Azurin binder: trial notes on an antibody Fv

Target, azurin (bacterial): MQYDNNELTAPATCKEITVTLHHTGKLAKEAMGHNWVLVNTPDVAAVANAGMAAGLASNYVAAGDKRVLAATKVVGGGESTSVTFSTAALKKGGSYAYLCTFPGHYALMHGTFKFE
Starting design, an antibody Fv with each chain numbered sequentially from its first residue: VH: DVQLQESGPSLVKPSQTLSLTCSVTGDSIAFQFWSWIRKFPGNRLEYMGFVLYGDITGYNPSLKSRISITRDTSKNQYYLDLNSVTTEDTATYYCANLLNPYWGQGTLVTVSA VL: DIVLTQSPATLSVTPGNSVSLSCRASQSVNLFLHWYQQKSHESPRLLIKYASTRFSGIPSRFSGSGSGTDFTLSINSVETEDFGMYFCQQTNKRNRTFGGGTKLEIK

Folding the sequences together gives this model.
Amino acid sequence: MQYDNNELTAPATCKEITVTLHHTGKLAKEAMGHNWVLVNTPDVAAVANAGMAAGLASNYVAAGDKRVLAATKVVGGGESTSVTFSTAALKKGGSYAYLCTFPGHYALMHGTFKFE
Amino acid sequence: DVQLQESGPSLVKPSQTLSLTCSVTGDSIAFQFWSWIRKFPGNRLEYMGFVLYGDITGYNPSLKSRISITRDTSKNQYYLDLNSVTTEDTATYYCANLLNPYWGQGTLVTVSA
Amino acid sequence: DIVLTQSPATLSVTPGNSVSLSCRASQSVNLFLHWYQQKSHESPRLLIKYASTRFSGIPSRFSGSGSGTDFTLSINSVETEDFGMYFCQQTNKRNRTFGGGTKLEIK
Repeated sequence: MQYDNNELTAPATCKEITVTLHHTGKLAKEAMGHNWVLVNTPDVAAVANAGMAAGLASNYVAAGDKRVLAATKVVGGGESTSVTFSTAALKKGGSYAYLCTFPGHYALMHGTFKFE
Repeated sequence: DVQLQESGPSLVKPSQTLSLTCSVTGDSIAFQFWSWIRKFPGNRLEYMGFVLYGDITGYNPSLKSRISITRDTSKNQYYLDLNSVTTEDTATYYCANLLNPYWGQGTLVTVSA
Repeated sequence: DIVLTQSPATLSVTPGNSVSLSCRASQSVNLFLHWYQQKSHESPRLLIKYASTRFSGIPSRFSGSGSGTDFTLSINSVETEDFGMYFCQQTNKRNRTFGGGTKLEIK
């Protein structure tokens, strides 16, 4: 249970970014779901906790959470998902964090996202 | 208010298994990240490991062959088992949720013949 | 495993003076570095999370800085209540290692 990489980088010249998440495990999303959620680094814990309260039906992301810069849905083993998002809210040279918001997973599933 | 309390023996003989219980009140342990940490004489802290939802665990590699962390959500408790202890395992043992954080008060366990 | 090396091991200070405590990681932990205080007979107390964010209720004389491998905890105008042990902890990897600690004591 972890991402393949703990750092992702995109050039600051990009206007859109697509992130694809492949769940290589075997368990259903109710038991071992994963997503990819982009936030500013200080917001990791707060977004994860709000997502846990929001539940699986909301893909473990609270509706209208302004701290979420991009999010995939939750997928189970053998499934894949993608998100395409605008870079308009990102700053060149910025350092962001990504995490899985399935309950408890962000303690192990996180990384940095650089926009340079 | 969330409270964590360690319980178990204060004295364990070498080669035995050290078993501790963390009792949690004020929140459910079902979905959170629950850890054991110990402090040695001389004030060094060592992260021991965790248990979380789905009974997923991760252990400090130096303890991996000897440690087991389990939980019982019906009792709102989680547990530490450390096998084959030696006098070097004498420490104050803490249960904790490091994400909030919440810490127990700690319990001193002495390993002595 | 990521080794965190704290220096100095012991720091003697007169109350009112300012100090800096160092934590160096054997490999980058990005911003996933936290500072704890532990006084005798107490549980550890979180001071700083994510290198520089002061935890709720922590006095402003405590501040943290750094990223990657080199981190500093600063205490401006040390008070008598500040004496005790200080630990850094990284959470970049699943084995959430602690530094060896710095003892802050009265000079």

All the structures and binding results on this page were computed by models; none was measured in a laboratory.

Trial 1. The starting design was the first incumbent, and two replacements were made in it together: heavy-chain L52F and light-chain L31W. Heavy-chain Leu52, in the second CDR loop, made only slight contact with the target's Met1, His105 and Leu108. Light-chain Leu31, in the first CDR loop, packed against the target's Thr41. Predicted affinity decreased greatly, and the incumbent stayed. The model gave no reliable placement for either new side chain, so their contacts cannot be described. Both replacements were bulkier than leucine, and crowding is a possible reason, though the pair does not show which one mattered.

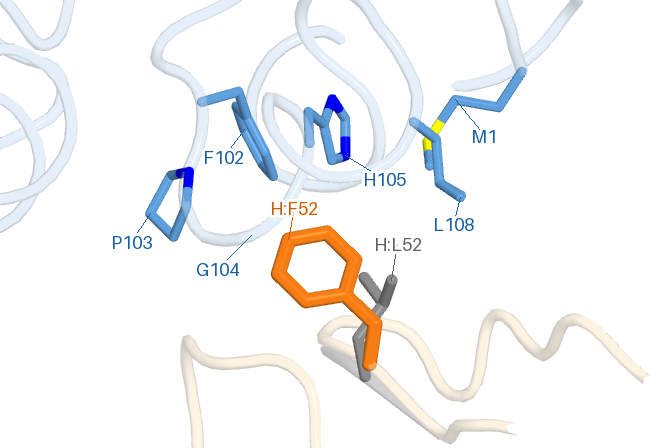
Heavy-chain L52F laid onto the earlier design's pose, with the old side chain in gray, the new one in orange and target residues, including Met1, Phe102 and Leu108, in blue. Here and below, any dashes link polar atoms that lie close in one sampled model; only those that persist from model to model count as bonds in the text.

Trial 2. Heavy-chain Y53P and light-chain Y50E were tried together. Heavy-chain Tyr53, in the second CDR loop, packed on the target's Phe102, while light-chain Tyr50, also in a second CDR loop, lightly touched the target's Val44. The result was a large decrease in predicted affinity, so the incumbent was kept. No dependable new contacts came out of the modelling. Proline is shorter than tyrosine and glutamate puts a negative charge near a greasy valine; either change may have hurt, and they were not separated.

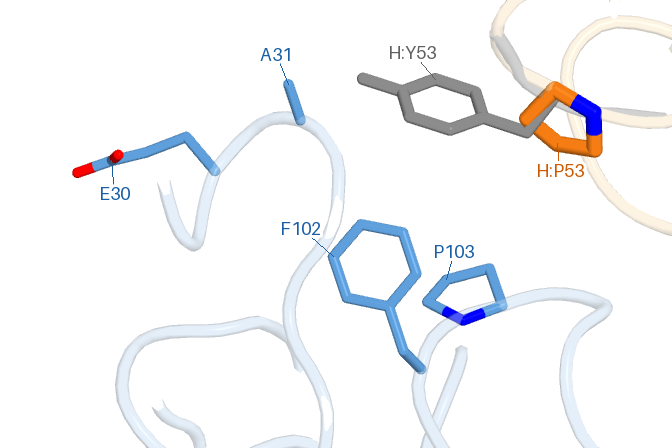
Heavy-chain Y53P laid onto the earlier design's pose, near the target's Glu30, Ala31, Phe102 and Pro103.

Trial 3. A single replacement, light-chain N30I, changed the first CDR loop. Asn30 had packed against the target's Thr112, which lies on a strand. With isoleucine there, predicted affinity decreased greatly and the incumbent was unchanged. Where the isoleucine would sit could not be modelled with confidence. A likely reason is the loss of a polar side chain beside a polar threonine, since isoleucine cannot form hydrogen bonds through its side chain.

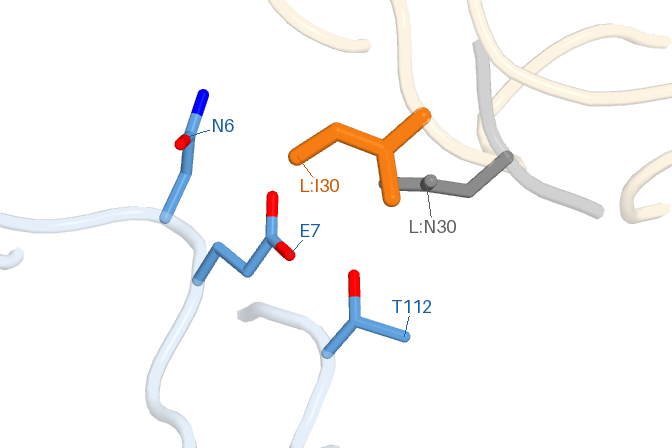
Light-chain N30I, with the target's Asn6, Glu7 and Thr112.

Trial 4. Heavy-chain Y53V was combined with light-chain R94V. Tyr53 packed on the target's Phe102, and Arg94, in the third light-chain CDR loop, made slight contact with the target's Leu108. The two valines together brought a large decrease in predicted affinity, and the design was not carried forward. Their contacts remained uncertain. Valine is much shorter than either residue it replaced, so lost reach is a reasonable inference, but the blame cannot be divided between the two positions.

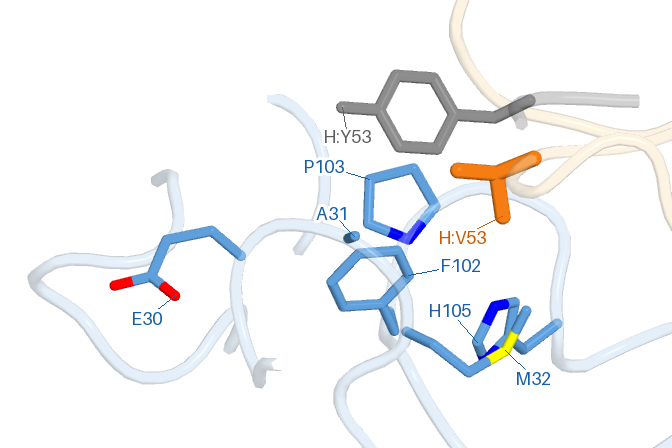
Heavy-chain Y53V, near the target's Glu30, Ala31, Met32, Phe102, Pro103 and His105.

Trial 5. Here the replacements were heavy-chain L99F and light-chain Y50L. Leu99, in the third heavy-chain CDR loop, packed on the target's Tyr106 and Ala107 in a helix; light-chain Tyr50 had its slight contact with Val44. Predicted affinity fell by a large margin, leaving the incumbent in place. The modelled position of the new residues was too unsure to interpret. Phenylalanine may have been too large for the space leucine filled, although the change at Tyr50 could equally have contributed.

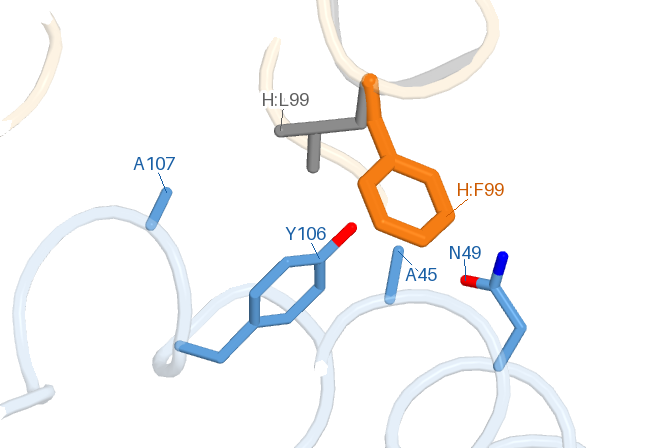
Heavy-chain L99F laid onto the earlier design's pose, with the target's Ala45, Asn49, Tyr106 and Ala107.

Trial 6. Two heavy-chain replacements, F31Y and L52M, were made together. Phe31, in the first CDR loop, packed on the target's Pro103, and Leu52 lightly touched Met1, His105 and Leu108. Predicted affinity decreased, plainly but less severely than in the earlier trials, and the incumbent held. The new contacts could not be assigned with confidence. Both changes were modest in size and character, and nothing in the available contacts explains the loss.

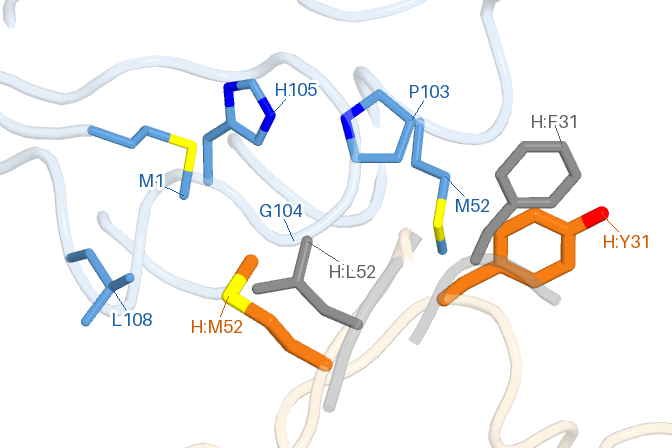
Heavy-chain L52M and F31Y, near target residues including Met1, Met52, Pro103 and Leu108.

Trial 7. Heavy-chain F33I was paired with light-chain R96L. Phe33, in the first heavy-chain CDR loop, packed on the target's Ala107 and Leu108. Arg96, in the third light-chain CDR loop, packed on Ala107 and used its side chain to hydrogen-bond to that residue's backbone. The pair gave a plain decrease in predicted affinity and was set aside. The modelled interface was not certain enough to list replacement contacts. Leucine cannot make the hydrogen bond that Arg96 made, which may be part of the reason, but the pairing leaves the cause open.

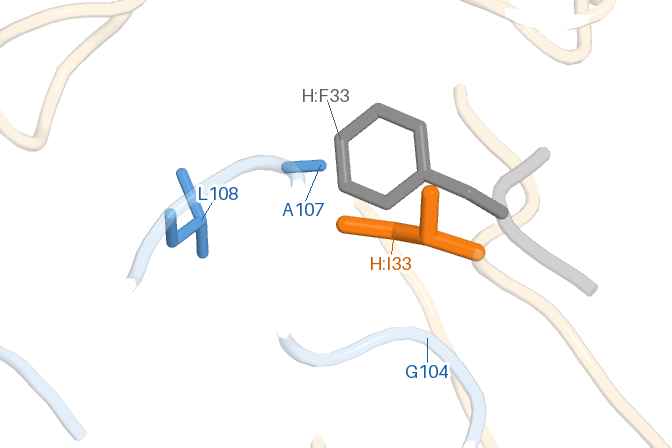
Heavy-chain F33I, with the target's Gly104, Ala107 and Leu108.

Trial 8. Heavy-chain L99F appeared again, this time with light-chain L31P. Leu99 packed on the target's Tyr106 and Ala107, and light-chain Leu31 on Thr41. Predicted affinity decreased greatly, so the incumbent carried on. Once more, neither new residue had a trustworthy position. Proline restricts the backbone and could have disturbed the loop, while the larger phenylalanine may have fitted poorly; the trial does not distinguish them.

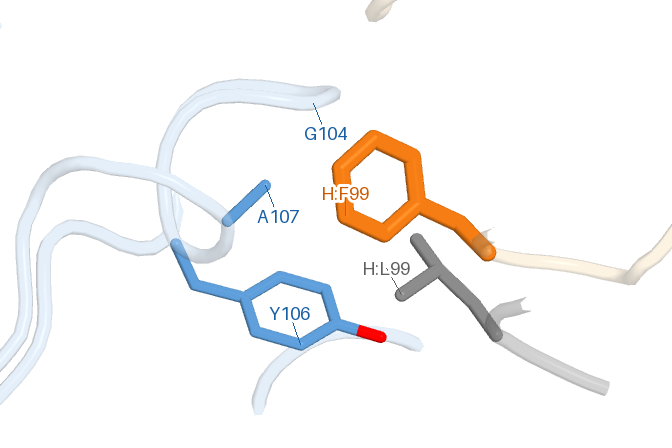
Heavy-chain L99F, with the target's Gly104, Tyr106 and Ala107.

Trial 9. Light-chain F32S was made alone, in the first CDR loop. The aromatic ring of Phe32 had packed on the target's His110, a strand residue. Serine in its place caused a large decrease in predicted affinity, and the incumbent remained. No firm contacts were modelled for Ser32. The probable reason is size: serine is too small to replace the surface that the ring had offered to the histidine.

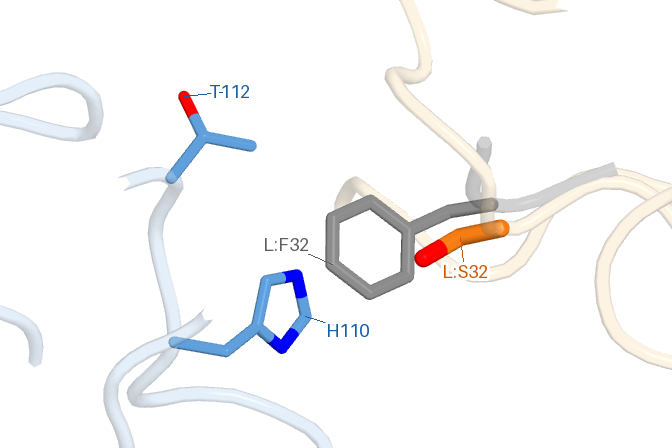
Light-chain F32S laid onto the earlier design's pose, near the target's His110 and Thr112.

Trial 10. The replacements were heavy-chain Y53N and light-chain N92I. Tyr53 packed on the target's Phe102; Asn92, in the third light-chain CDR loop, had slight contact with Asn6 and His110. Predicted affinity again decreased greatly, and neither replacement was kept. The model left the positions of both side chains in doubt. Asparagine is shorter than tyrosine, and isoleucine gives up the polarity of Asn92 near polar target residues; either could account for the loss.

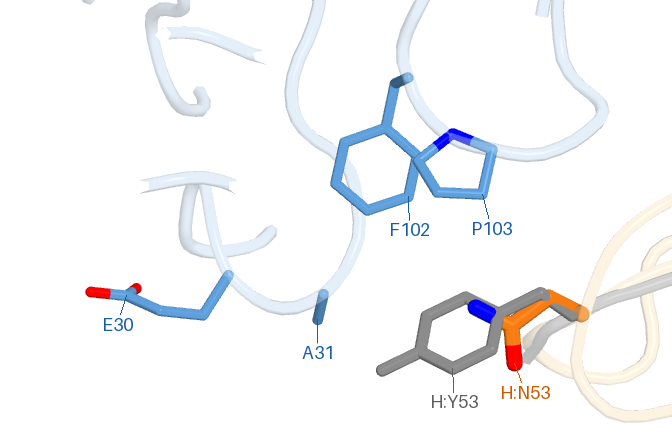
Heavy-chain Y53N laid onto the earlier design's pose, near the target's Glu30, Ala31, Phe102 and Pro103.

Trial 11. Heavy-chain F33L and light-chain F32W were introduced together. Phe33 packed on the target's Ala107 and Leu108, and Phe32 on His110. Predicted affinity increased, and this design became the incumbent. Leu33 kept both of its predecessor's contacts, while Trp32 packed on Ala97, His110 and Gly111. Elsewhere, heavy-chain Phe31 gained a backbone-to-backbone hydrogen bond with Gly104, Leu52 packed on Gly104, and Ile56 moved from Met32 to Met1; light-chain Arg96 no longer packed on Ala107. Tryptophan's larger aromatic surface fits the wider contact, but the gain belongs to the pair.

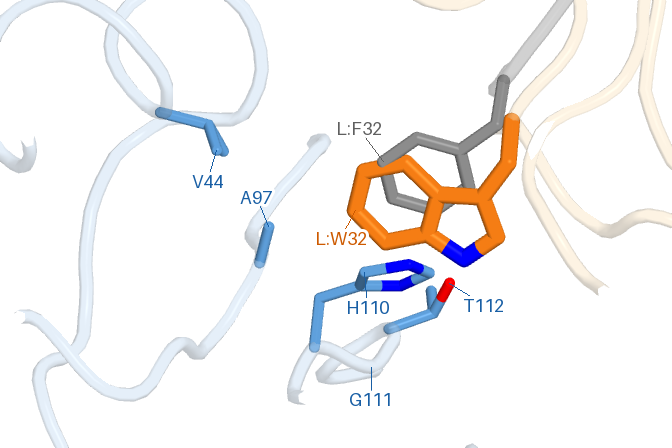
Light-chain F32W, with the target's Val44, Ala97, His110, Gly111 and Thr112.

Trial 12. Light-chain T91S was a single replacement in the third CDR loop. Thr91 made a hydrogen bond to the target's His110 through its own backbone. Predicted affinity was about the same, so the incumbent was retained. Ser91 had only slight contact with His110, and the backbone hydrogen bond was absent from the model, while light-chain Asn30 gained packing on Thr112. Serine and threonine are both small and carry a hydroxyl, which may be why so little changed.

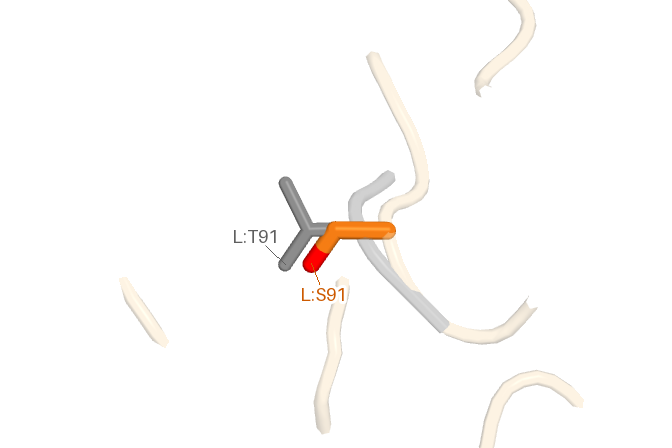
Light-chain T91S, with no target residue close enough to be drawn.

Trial 13. Light-chain L31Q was also made alone. In the incumbent, Leu31 had only slight contact with the target's Thr41, Ser95 and Thr112. Predicted affinity increased greatly, and the glutamine design became the incumbent. Gln31 packed on Thr41 and Thr112, and its side chain hydrogen-bonded to both and to the backbone of Tyr96. Nearby, light-chain Asn30 gained a hydrogen bond to Glu7 and packing on Thr112, and Trp32 gained a hydrogen bond to Thr112. Heavy-chain Leu52 lost its packing on Gly104, and Tyr53 its packing on Phe102. The likely reason is that a polar, uncharged side chain suited these polar neighbours better than leucine did.

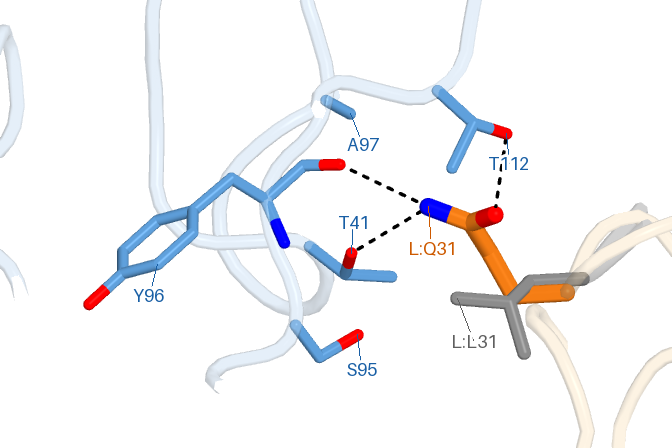
Light-chain L31Q, with the target's Thr41, Ser95, Tyr96, Ala97 and Thr112.

Trial 14. Heavy-chain L33I was combined with light-chain T53V. Leu33 packed on the target's Ala107 and Leu108, and Thr53, in the second light-chain CDR loop, lightly touched Pro42. Predicted affinity stayed about level, and the incumbent was not replaced. Ile33 packed on Ala107 only, whereas Val53 packed on Pro42. Heavy-chain Tyr53 gained packing on Ala31, and Leu99 on Tyr106 and Ala107, but Leu52 lost Leu108 and Ile56 lost Met1. Gains and losses may have offset each other, as both replacements were similar in size to the originals.

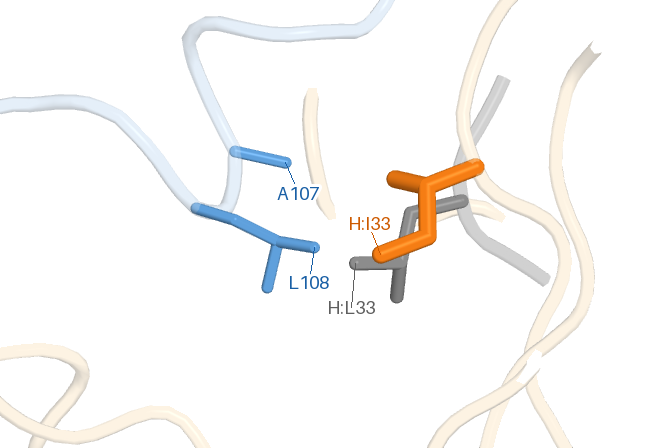
Heavy-chain L33I, with the target's Ala107 and Leu108.

Trial 15. Light-chain W32Y was tried alone. Trp32 packed on the target's Ala97, His110 and Gly111 and hydrogen-bonded to Thr112. Predicted affinity decreased greatly, and the incumbent was kept. Tyr32 still packed on His110 and Gly111, and its side chain hydrogen-bonded to the backbone of Gly111, but the contacts with Ala97 and Thr112 were gone. Light-chain Asn30 lost its hydrogen bond to Glu7, and Asn92 its backbone hydrogen bond to Asn6, although heavy-chain Leu99 gained packing on Tyr106 and Ala107. Tyrosine's smaller ring system probably covered less of this strand surface.

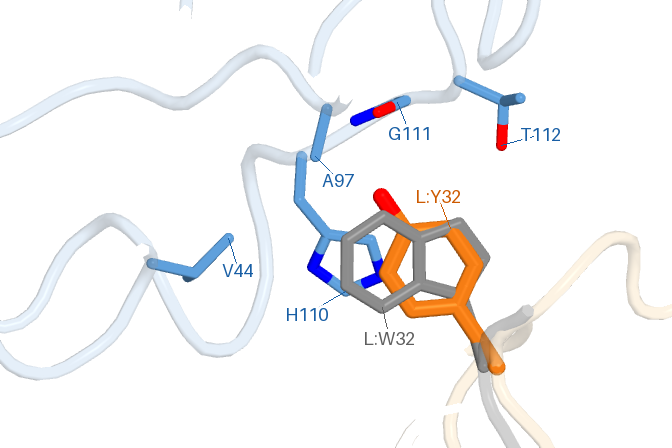
Light-chain W32Y, with the target's Val44, Ala97, His110, Gly111 and Thr112.

Trial 16. Light-chain Q31D was another single replacement. Gln31 packed on and hydrogen-bonded to the target's Thr41 and Thr112, and its side chain also reached the backbone of Tyr96. With aspartate, predicted affinity decreased greatly, and the incumbent stayed. Asp31 kept none of those contacts and instead hydrogen-bonded to Ser95. Light-chain Asn30 lost its hydrogen bond to Glu7, and Asn92 lost both of its hydrogen bonds to Asn6. New heavy-chain packing, by Leu52 on Gly104, Tyr53 on Phe102 and Leu99 on Tyr106, did not make up for this. Aspartate is shorter than glutamine and negatively charged, and either difference could explain the result.

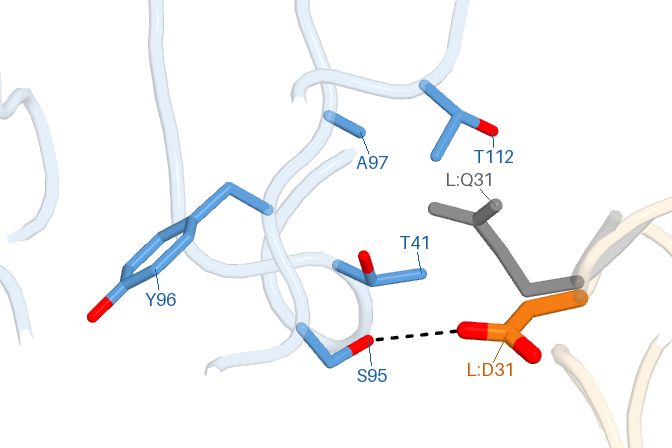
Light-chain Q31D, with the target's Thr41, Ser95, Tyr96, Ala97 and Thr112.

Trial 17. Heavy-chain Y53R and light-chain T91D were made together. In the incumbent, Tyr53 had slight contact with the target's Ala31 and Phe102, and Thr91 made its backbone hydrogen bond to His110. Predicted affinity increased, and the double replacement became the incumbent. Arg53 packed on Phe102, Asp91 kept the backbone hydrogen bond, and heavy-chain Leu99 gained packing on Tyr106 and Ala107. Arginine's long side chain may have helped at Phe102, but the two replacements were never tested apart.

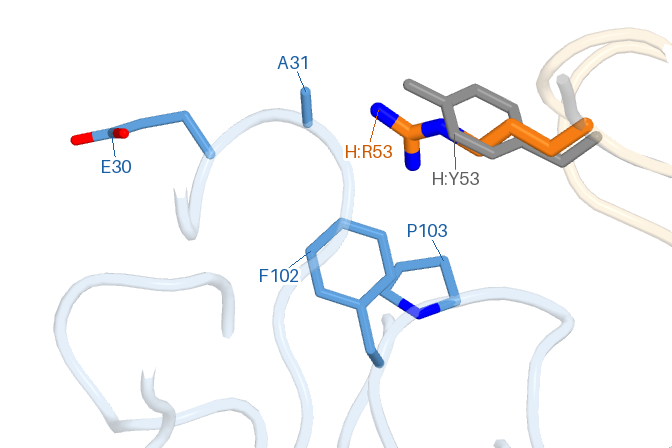
Heavy-chain Y53R, with the target's Glu30, Ala31, Phe102 and Pro103.

Trial 18. Heavy-chain G54L was made alone, in the second CDR loop. Gly54 had no steady contact with the target. Predicted affinity was about the same, and the incumbent was retained. Leu54 packed on the target's Met32, and the side chain of neighbouring Arg53 gained a hydrogen bond to the backbone of Ala31. The contacts do not show why these additions brought no predicted benefit.

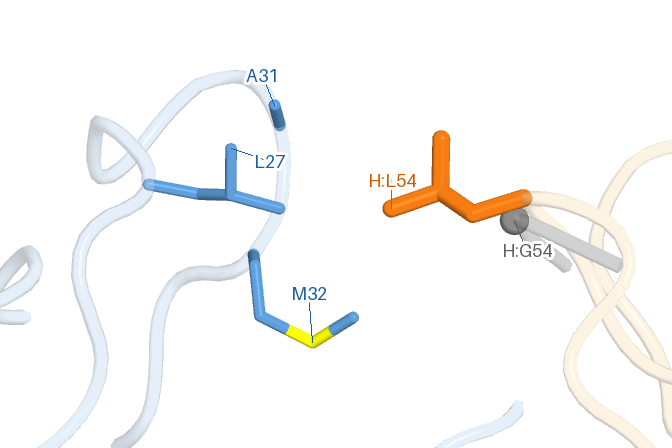
Heavy-chain G54L, with the target's Leu27, Ala31 and Met32.

The best design overall was the one from trial 17, with heavy-chain F33L and Y53R and light-chain L31Q, F32W and T91D. Its predicted affinity was far higher than that of the starting design.

Final design: VH: DVQLQESGPSLVKPSQTLSLTCSVTGDSIAFQLWSWIRKFPGNRLEYMGFVLRGDITGYNPSLKSRISITRDTSKNQYYLDLNSVTTEDTATYYCANLLNPYWGQGTLVTVSA VL: DIVLTQSPATLSVTPGNSVSLSCRASQSVNQWLHWYQQKSHESPRLLIKYASTRFSGIPSRFSGSGSGTDFTLSINSVETEDFGMYFCQQDNKRNRTFGGGTKLEIK

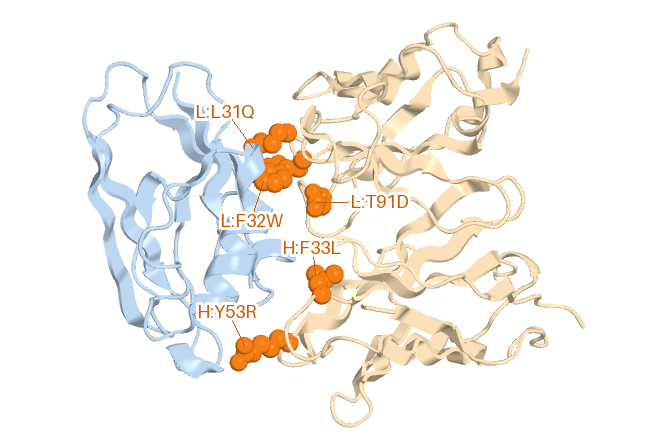
The whole final complex, with the target in pale blue, the binder in pale orange and the side chains that differ from the start as orange spheres.

What this target wants from a binder

The clearest lessons came from the first light-chain CDR loop. At position 31 the predictions favored glutamine, a polar, uncharged side chain long enough to reach Thr41, Thr112 and the backbone of Tyr96. Aspartate was far worse there; tryptophan and proline appeared only in pairs that failed. At position 32 they favored a large aromatic residue against Ala97, His110 and Gly111. Tryptophan was clearly preferred to tyrosine, and serine was a poor substitute for phenylalanine. At position 30 asparagine was worth keeping, since isoleucine alone caused a large predicted loss.

In the third light-chain CDR loop, Arg96 and Asn92 made polar contacts with Ala107 and Asn6 in the final model. Greasy replacements at both sites appeared in losing pairs, so caution is sensible but not proven necessary. Position 91 tolerated serine, and aspartate was accepted as part of a winning pair.

The heavy chain mainly offered greasy contacts to the target's helix and nearby loops. Leucine served at position 33, with isoleucine about equal in a paired test, so an aromatic ring did not appear essential. Leu99 packed on Tyr106 and Ala107, and phenylalanine there failed in two different pairs. At position 53 a long side chain able to pack on Phe102 looked best: arginine was in a winning pair, while proline, valine and asparagine were all in losing ones. Filling position 54 with leucine added contacts but no predicted gain, a reminder that more contact does not always mean a better prediction.